The target is a Knr4/Smi1-like domain-containing protein from Actinomycetes.

Target sequence: MSWIQRIIEVTGARPERRDIDWAPVEAELGTTLPADYRELCSLLGGGYYSGFLRLLQPRREAAATDGLLYSFRSNRRHPEYAGLYAPYDLYGGPGRAGLLHWGSDQTEGDYYWLADARVDPAAWPVVARKDGIEPWNRYDLSMSEFVYHMLTDHDFEPFTVAATTARPFMLPEGVQISTAEEWNAWANRTDGGPIA

Starting binder: MIVEQLKEVLKKYKEIAEKNPDKMEEVLKEFRSQAIRVAFDNKEKALRLEIKRAYLLRHKTEPPETIFYVLVDIVEKFIESLE

The predicted pose of the binder on its target:
């Protein structure tokens, strides 16, 4: 069973395959992307994993600030900020390996691949940072395996959210949680499955 | 909706800051956390990124009250861009 299928099973998410044209996204980045990231975007879209983690989406529009390409473009436009990511470099295209931003959480956590266009993307490690500048954490895991552990493994510190809900869930894109009662309705579900 | 949420966060933490000038490190942390949460929940990654960059650039060299008002200005400019 793939990590993606495990994520779907534990969250009760209802996959709806989207046709995403990856070619222009990958051409702009100068690399292919990990197959599991592409499949998660295709099947689950821009929902929030347990209301906490969101994957950056493959949006190409210059105004799409919630996208994978927004971070890539912003880093190129603002080389003065590169020092904030030490000791890592930022991914800058096929000749410049480094951090490629793929996810953000509800707190201050950010999630990257250590991307290198000369390396099979399936082998890119995950690099992540909770609050502040340091410490960085590196995992020789696929991003889908990393996400599964974040949702389910009570010992996966400091990134785990397994203890925050009775069961992992997928908050569908477009659904907002505005009150504590709404949060509790999602967080205390034990039967799984998203409403839509 | 994001504008109303951010205005509430701004009002709350400006009042707390005025009443608690001796606790500005905690006020900054809570304001930053709440502004980032609102930006995240509303898929406003540019705002989230700008807040994080501004904090990271300044946290080692500037006092927390200075940083707080820099972040307030960032959020206020974002609101203005939508109104």
């Amino acid at each position: 069973m793939s990590w993606i299928q495990r994520i779907i099973e534990v969250t009760g998410a209802r996959p709806e395959r989207r046709d995403i044209d990856w070619a222009p996204v990958e051409a702009e980045l100068g690399t292919t992307l990990p197959a599991d990231y592409r499949e998660l975007c295709s099947l689950l879209g821009g929902g929030y994993y347990s209301g906490f983690l969101r994957l950056l989406q493959p949006r190409r529009e210059a105004a799409a600030t919630d996208g994978l390409l927004y971070s890539f473009r912003s880093n190129r436009r603002h080389p003065e900020y590169a020092g904030l990511y030490a000791p890592y470099d930022l991914y800058g295209g096929p000749g410049r390996a480094g951090l490629l931003h793929w996810g953000s959480d509800q707190t201050e956590g950010d999630y990257y691949w250590l991307a290198d266009a000369r390396v099979d993307p399936a082998a890119w490690p995950v690099v992540a940072r909770k609050d502040g500048i340091e410490p960085w954490n590196r995992y020789d895991l696929s991003m889908s395996e990393f996400v599964y552990h974040m949702l389910t493994d009570h010992d996966f510190e400091p990134f785990t959210v397994a203890a925050t809900t009775a069961r992992p869930f997928m908050l569908p894109e477009g659904v907002q949680i505005s009150t504590a009662e709404e949060w509790n309705a999602w967080a205390n579900r034990t039967d799984g499955g998203p409403i839509a | 909706m994001i504008v109303e949420q951010l205005k509430e966060v701004l009002k709350k933490y400006k009042e707390i800051a005025e009443k608690n000038p001796d606790k500005m490190e905690e006020v900054l942390k809570e304001f930053r956390s709440q502004a980032i949460r609102v930006a995240f929940d509303n898929k406003e990654k540019a705002l989230r990124l700008e807040i994080k960059r501004a904090y990271l650039l300044r946290h080692k060299t500037e006092p927390p009250e200075t940083i707080f008002y820099v972040l307030v200005d960032i959020v206020e400019k974002f609101i203005e861009s939508l109104e």

Every structure and outcome here is a computed prediction, and none has been checked in the lab.

The first candidate puts Arg48Pro and Arg53Val into helix 3 of the starting binder, the initial parent. Arg48 forms a salt bridge with target Asp110 and hydrogen bonds to Ser104 and nearby backbone, while Arg53 bonds to target Ser74 and Asn75 and rests against Tyr81. Next to the parent, this variant is predicted to bind far worse. No reliable bound arrangement emerges. Proline may distort the helix, but the two mutations can't be judged separately.

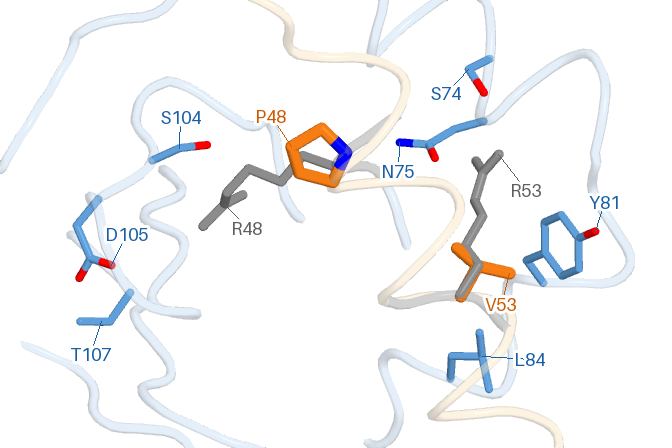
Arg48Pro and Arg53Val overlaid on the parent's pose, with old side chains gray, new ones orange and target residues, including Tyr81 and Ser104, blue. Dashes in these pictures mark polar contacts in a single prediction; the text follows the consensus of the predictions, so the two can differ.

Next comes Phe40Tyr with Arg48His. Phe40, on helix 2, nestles among target Tyr48, Phe52, Arg54 and Ser104 through Gln106, and Arg48 pairs with target Asp110. The computed outcome is a greatly destabilized complex. The binder's placement is too uncertain to show whether the added hydroxyl or the histidine is responsible.

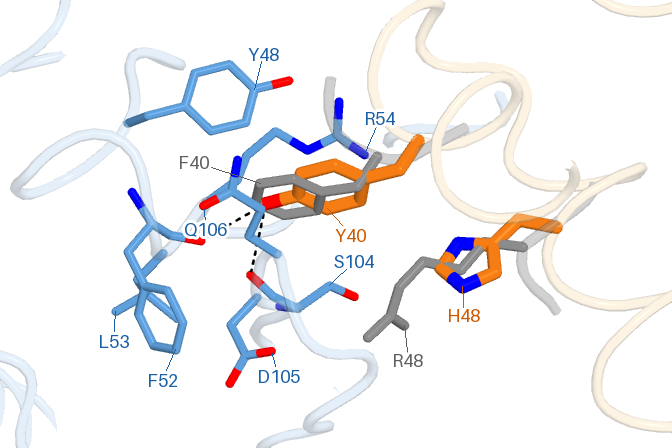
Phe40Tyr and Arg48His, shown with target Tyr48, Phe52 and Ser104.

Arg32Thr with Phe40Ile replaces an arginine salt-bridged to target Glu108, along with the ring beside target Phe52. The prediction is sharply reduced binding. There are no trustworthy contacts to inspect, though both new residues are beta-branched and may suit a helix poorly.

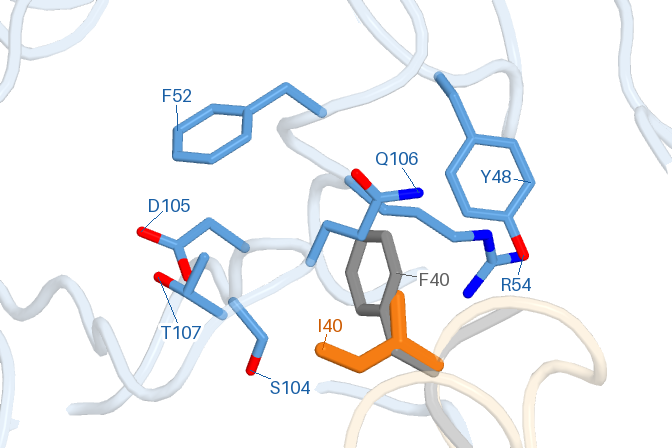
Phe40Ile overlaid on the parent's pose, among target Tyr48, Phe52 and Arg54.

Phe40Lys with Lys45Asn changes the same ring and a helix 3 lysine that touches target Leu56 and Thr65 and hydrogen bonds to Ser71. Placed in the parent, the pair shifts modelled binding very unfavorably. Again the docking is unclear. Putting a charge against the target's aromatic rings, near its Arg54, is plausibly costly.

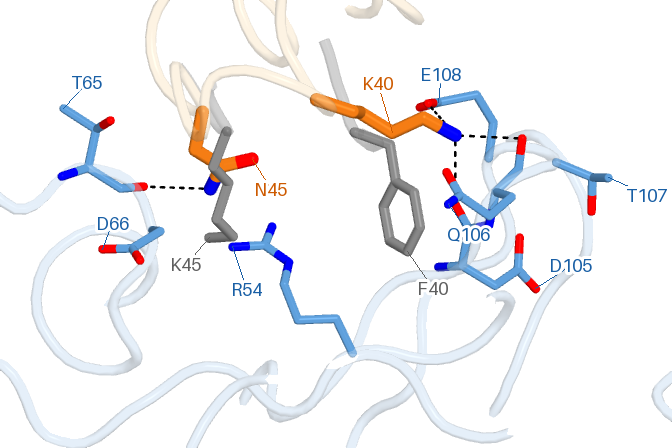
Phe40Lys and Lys45Asn, shown with target Arg54, Thr65 and Asp66.

Arg37Lys and Phe40Met alter two helix 2 residues that both lean on target Gln106. Where these mutations are made, predicted affinity falls steeply. No dependable structure explains why, but perhaps a flexible methionine can't stand in for a flat ring.

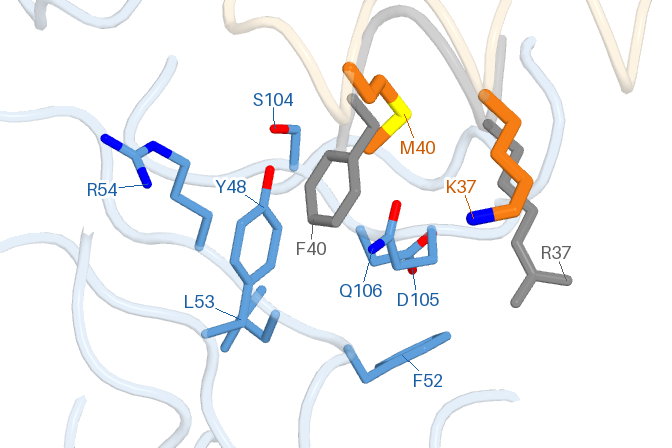
Phe40Met and Arg37Lys, shown with target Tyr48, Phe52 and Gln106.

The next candidate is Asp41Phe with Arg53His. Asp41, on helix 2, hydrogen bonds to target Gln106, and Arg53 reaches target Ser74, Asn75 and Tyr81. Following these mutations, predicted binding is greatly enhanced, and this becomes the parent. Phe41 lies against target Tyr48 and Gln106 and takes over Phe40's backbone hydrogen bond to that tyrosine, while binder Arg37 now bonds to Gln106. His53 sits against target Tyr81 and Leu84 and hydrogen bonds to Tyr85. Both rings probably cover nonpolar surface better, though neither can be given the credit alone.

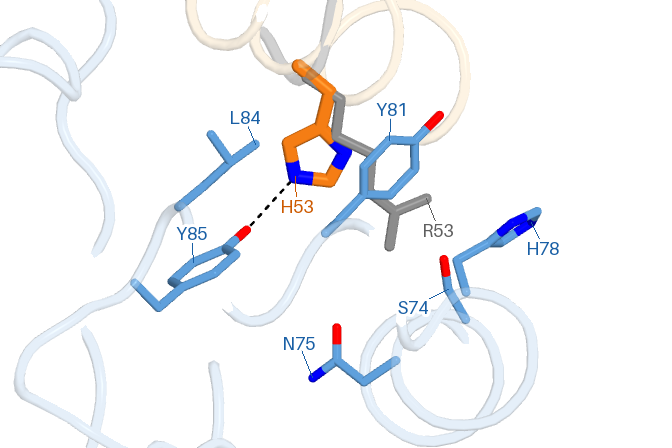
Arg53His, shown with target Tyr81, Leu84 and Tyr85.

Arg37Val, on its own, replaces the side chain now bonded to target Gln106. Compared with the parent, the variant is expected to bind worse. Valine only grazes Gln106, so the lost reach and hydrogen bond are the likely cost.

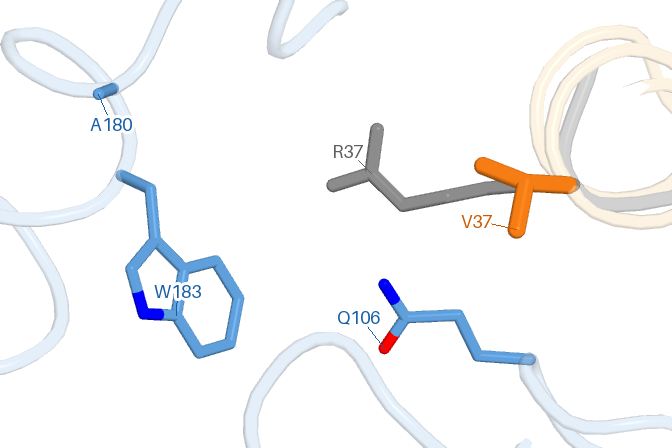
Arg37Val, shown with target Gln106, Ala180 and Trp183.

Gln5Met comes with Leu56Tyr. Gln5, on helix 1, just brushes target Ser178, and the binder's Leu56, on helix 3, contacts target Leu84, Gly132 and Ile133. The modelled complex is about as stable as before, so the parent stays. Met5 settles against Ser178, while Tyr56 keeps the leucine's partners and adds hydrogen bonds to target Glu108 and the Gly132 backbone. Those bonds may only repay the cost of displacing water.

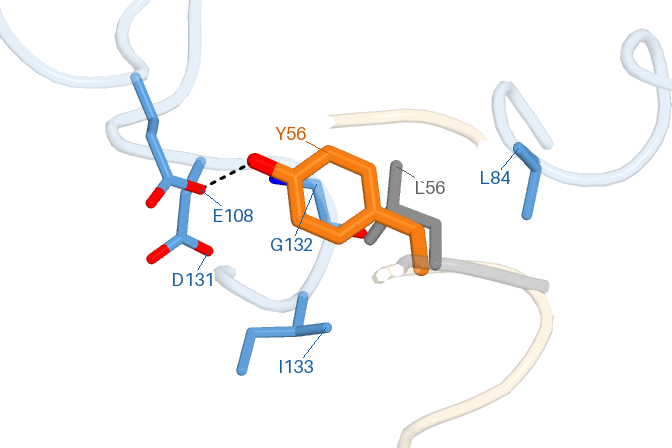
Leu56Tyr, shown with target Leu84, Glu108 and Gly132.

Arg32Lys and Ile36Asn change two helix 2 residues resting on target Glu108, with Arg32 also salt-bridged to it and to Asp131. The predicted call is enhanced binding, and both are carried forward. Lys32 keeps the salt bridges and Asn36 stays against Glu108, while binder Lys52 trades its bond to the Glu108 backbone for one to target Tyr112. Asparagine may suit this acidic surface better than isoleucine, but its effect isn't isolated.

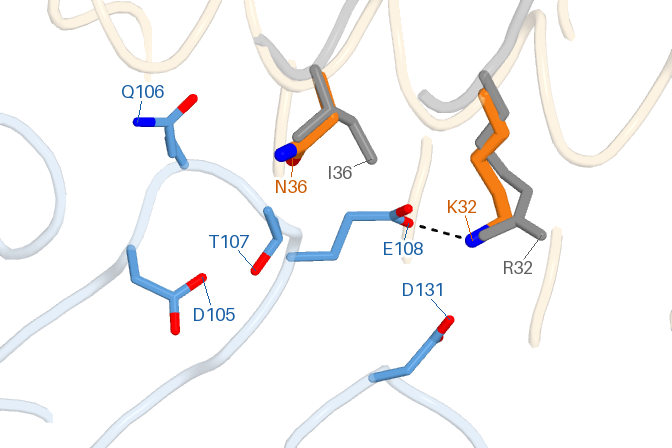
Ile36Asn and Arg32Lys, shown with target Gln106, Glu108 and Asp131.

Asn36Phe with Arg37Tyr replaces that asparagine beside target Glu108 and the arginine bonded to target Gln106. In the parent, they shift computed binding unfavorably. Phe36 still meets Glu108, but Tyr37 turns to target Ile177, and binder Phe41 loses a contact with target Trp183. As with valine, giving up the Gln106 bond is a plausible cause.

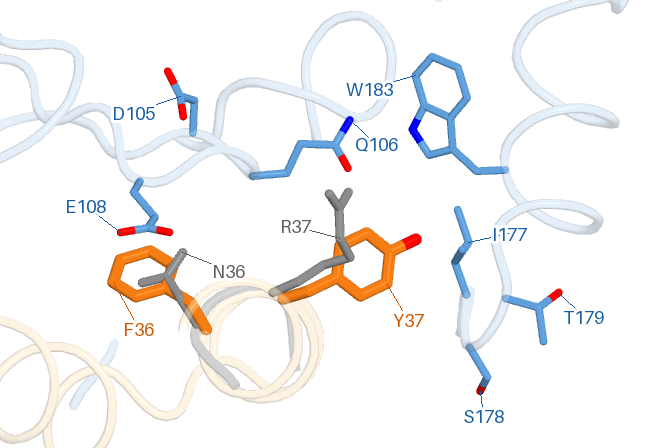
Arg37Tyr and Asn36Phe, shown with target Gln106, Glu108 and Ile177.

Now take Phe40Leu with Lys43Tyr. Phe40 fills its site by target Phe52, while Lys43, in the loop between helices 2 and 3, lies along target Arg54 and Asp66 and pairs with Glu173. With these made, expected affinity drops a long way. Leu40 no longer reaches Phe52 or Arg54, Tyr43 touches target Tyr48 but forfeits the salt bridge, and binder Phe41 loses its backbone hydrogen bond. Either mutation could account for the drop.

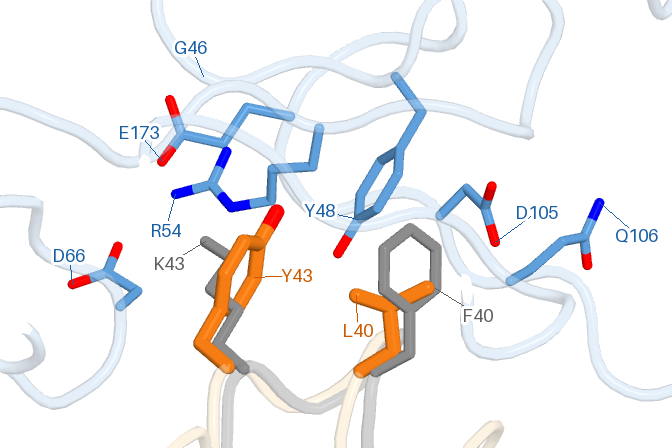
Phe40Leu and Lys43Tyr, shown with target Tyr48, Arg54 and Glu173.

Phe41Gly is paired with Glu44Ile. Phe41 contacts target Tyr48, Gln106, Ile177 and Trp183, whereas the loop residue Glu44 hardly reaches target Thr65. After these mutations, modelled binding is reduced. Gly41 keeps only a faint contact with Tyr48, Ile44 remains peripheral, and binder Arg37 loses its bond to Gln106. The missing ring seems the likelier cause.

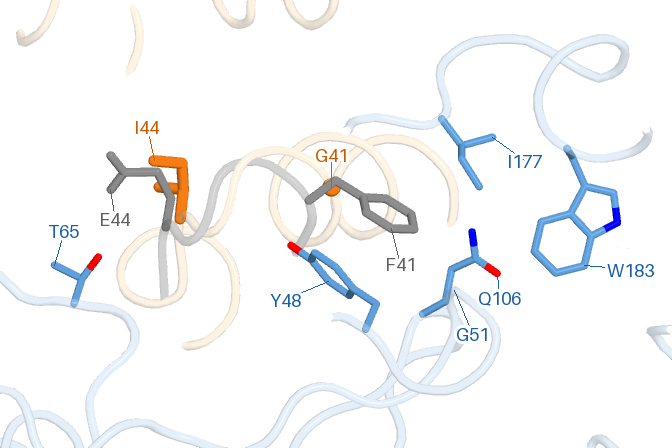
Phe41Gly and Glu44Ile, shown with target Tyr48, Thr65 and Trp183.

Phe40Ser changes only the ring that sits among target Tyr48, Phe52 and Arg54. Next to the parent, this candidate is predicted to bind far worse. Serine makes a backbone hydrogen bond to Tyr48 but none of the packing, and binder Arg37 and Phe41 lose their hydrogen bonds too. This isolates position 40 and suggests that its ring also steadies its neighbors.

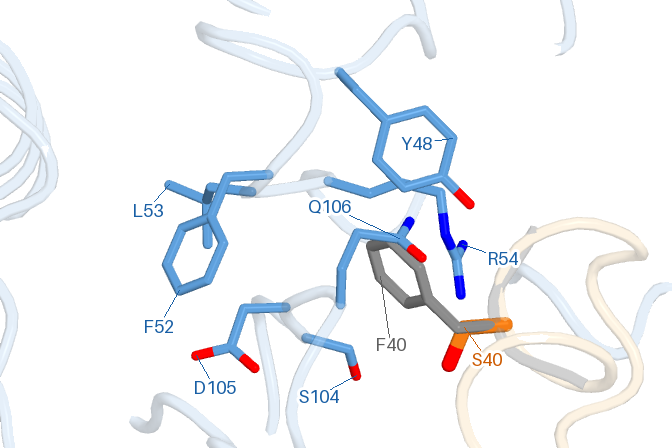
Phe40Ser, shown with target Tyr48, Phe52 and Arg54.

Lys45Arg and Arg48Leu both fall on helix 3. Lys45 now touches target Leu56, Thr65 and Tyr70 and bonds to His101 and Ser104, while Arg48 engages target Asp110 and the Gly109 backbone. The computed stability of the complex is essentially unchanged, and the parent is kept. Arg45 retains the His101 bond and adds a backbone bond to Thr65, and Leu48 makes no lasting contact. So Arg48 looks dispensable here, unless Arg45 is compensating.

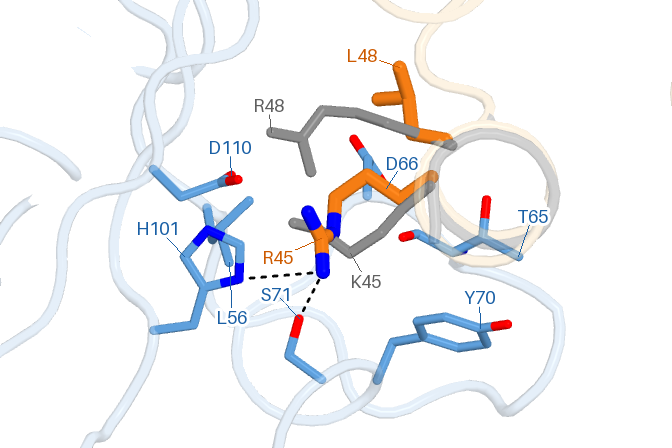
Lys45Arg and Arg48Leu, shown with target Thr65, His101 and Asp110.

Ser33Ala with Tyr55Gln changes a helix 2 serine that skims target Glu108 and a helix 3 tyrosine lying against target Ile133. Placed in the parent, they move predicted binding unfavorably. Ala33 is as marginal as the serine, Gln55 nearly loses Ile133, and binder Phe41 leaves target Trp183. Reduced hydrophobic contact is the probable reason.

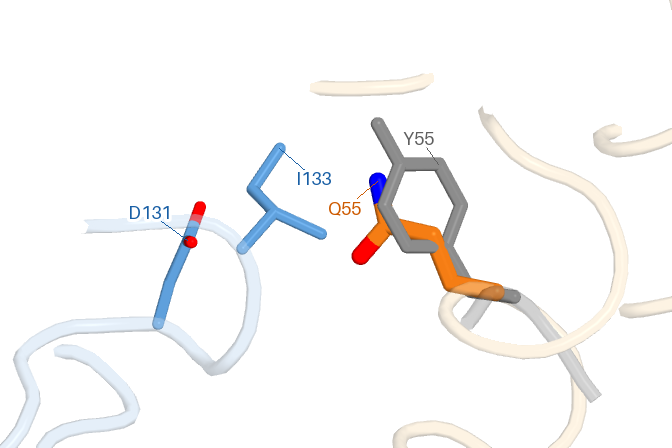
Tyr55Gln, shown with target Asp131 and Ile133.

Lys45Glu reverses the charge of the residue bonded to target His101 and Ser104. Where it is made, predicted affinity climbs, and the mutation is kept. Glu45 touches target Leu56 and Asp66 and still bonds to Ser104. Binder Ala46 gains a backbone hydrogen bond with target Thr65, while Phe40 reaches target Leu53 and regains its backbone bond to Tyr48. Charge doesn't readily explain this, since target Asp110 is close by and should repel glutamate. Better seating of the neighboring residues may outweigh that cost.

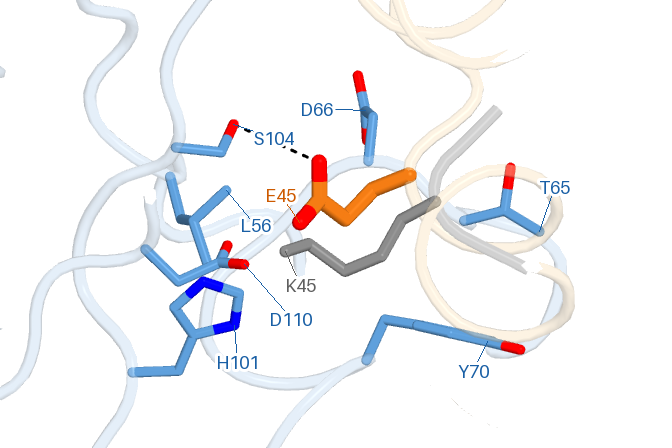
Lys45Glu, shown with target Leu56, Asp66, Ser104 and Asp110.

That candidate is the best overall and is predicted to bind far better than the start, with a confidently modelled interface. It carries Arg32Lys, Ile36Asn, Asp41Phe, Lys45Glu and Arg53His.

Final binder: MIVEQLKEVLKKYKEIAEKNPDKMEEVLKEFKSQANRVAFFNKEEALRLEIKHAYLLRHKTEPPETIFYVLVDIVEKFIESLE

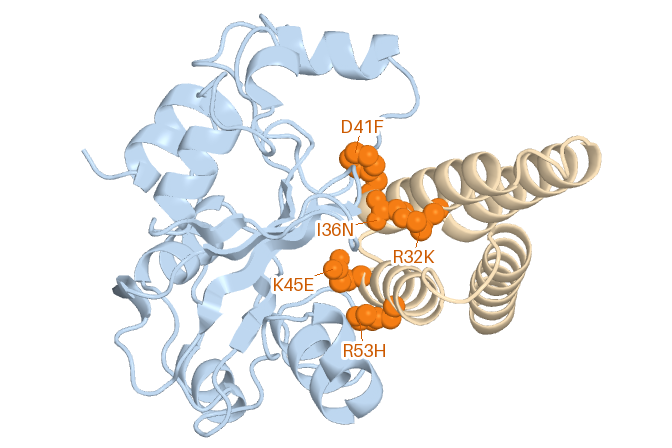
The final complex, with the target pale blue, the binder pale orange and the side chains that differ from the start as orange spheres.

For this target, the predictions favor an aromatic center: binder Phe40 against target Tyr48, Phe52 and Arg54, with Phe41 beside it. Every candidate lacking Phe40 fares far worse, although only serine is tested alone. A second patch favors rings and nonpolar side chains, with binder His53 at target Tyr81 and Tyr85, Tyr55 at target Ile133, and the binder's Leu56 and Leu57 at target Leu84.

Around those patches, the models prefer polar residues on the binder: Lys32 and Asn36 facing target Glu108, Arg37 bonded to target Gln106, Lys43 paired with target Glu173, and Lys52 with target Asp110. Position 45 does better as glutamate than as lysine, and position 48 tolerates leucine, at least alongside Arg45. The predictions argue against replacing Phe40, removing the rings at 41 or 55, putting valine or tyrosine at 37 and, less certainly, introducing proline into helix 3.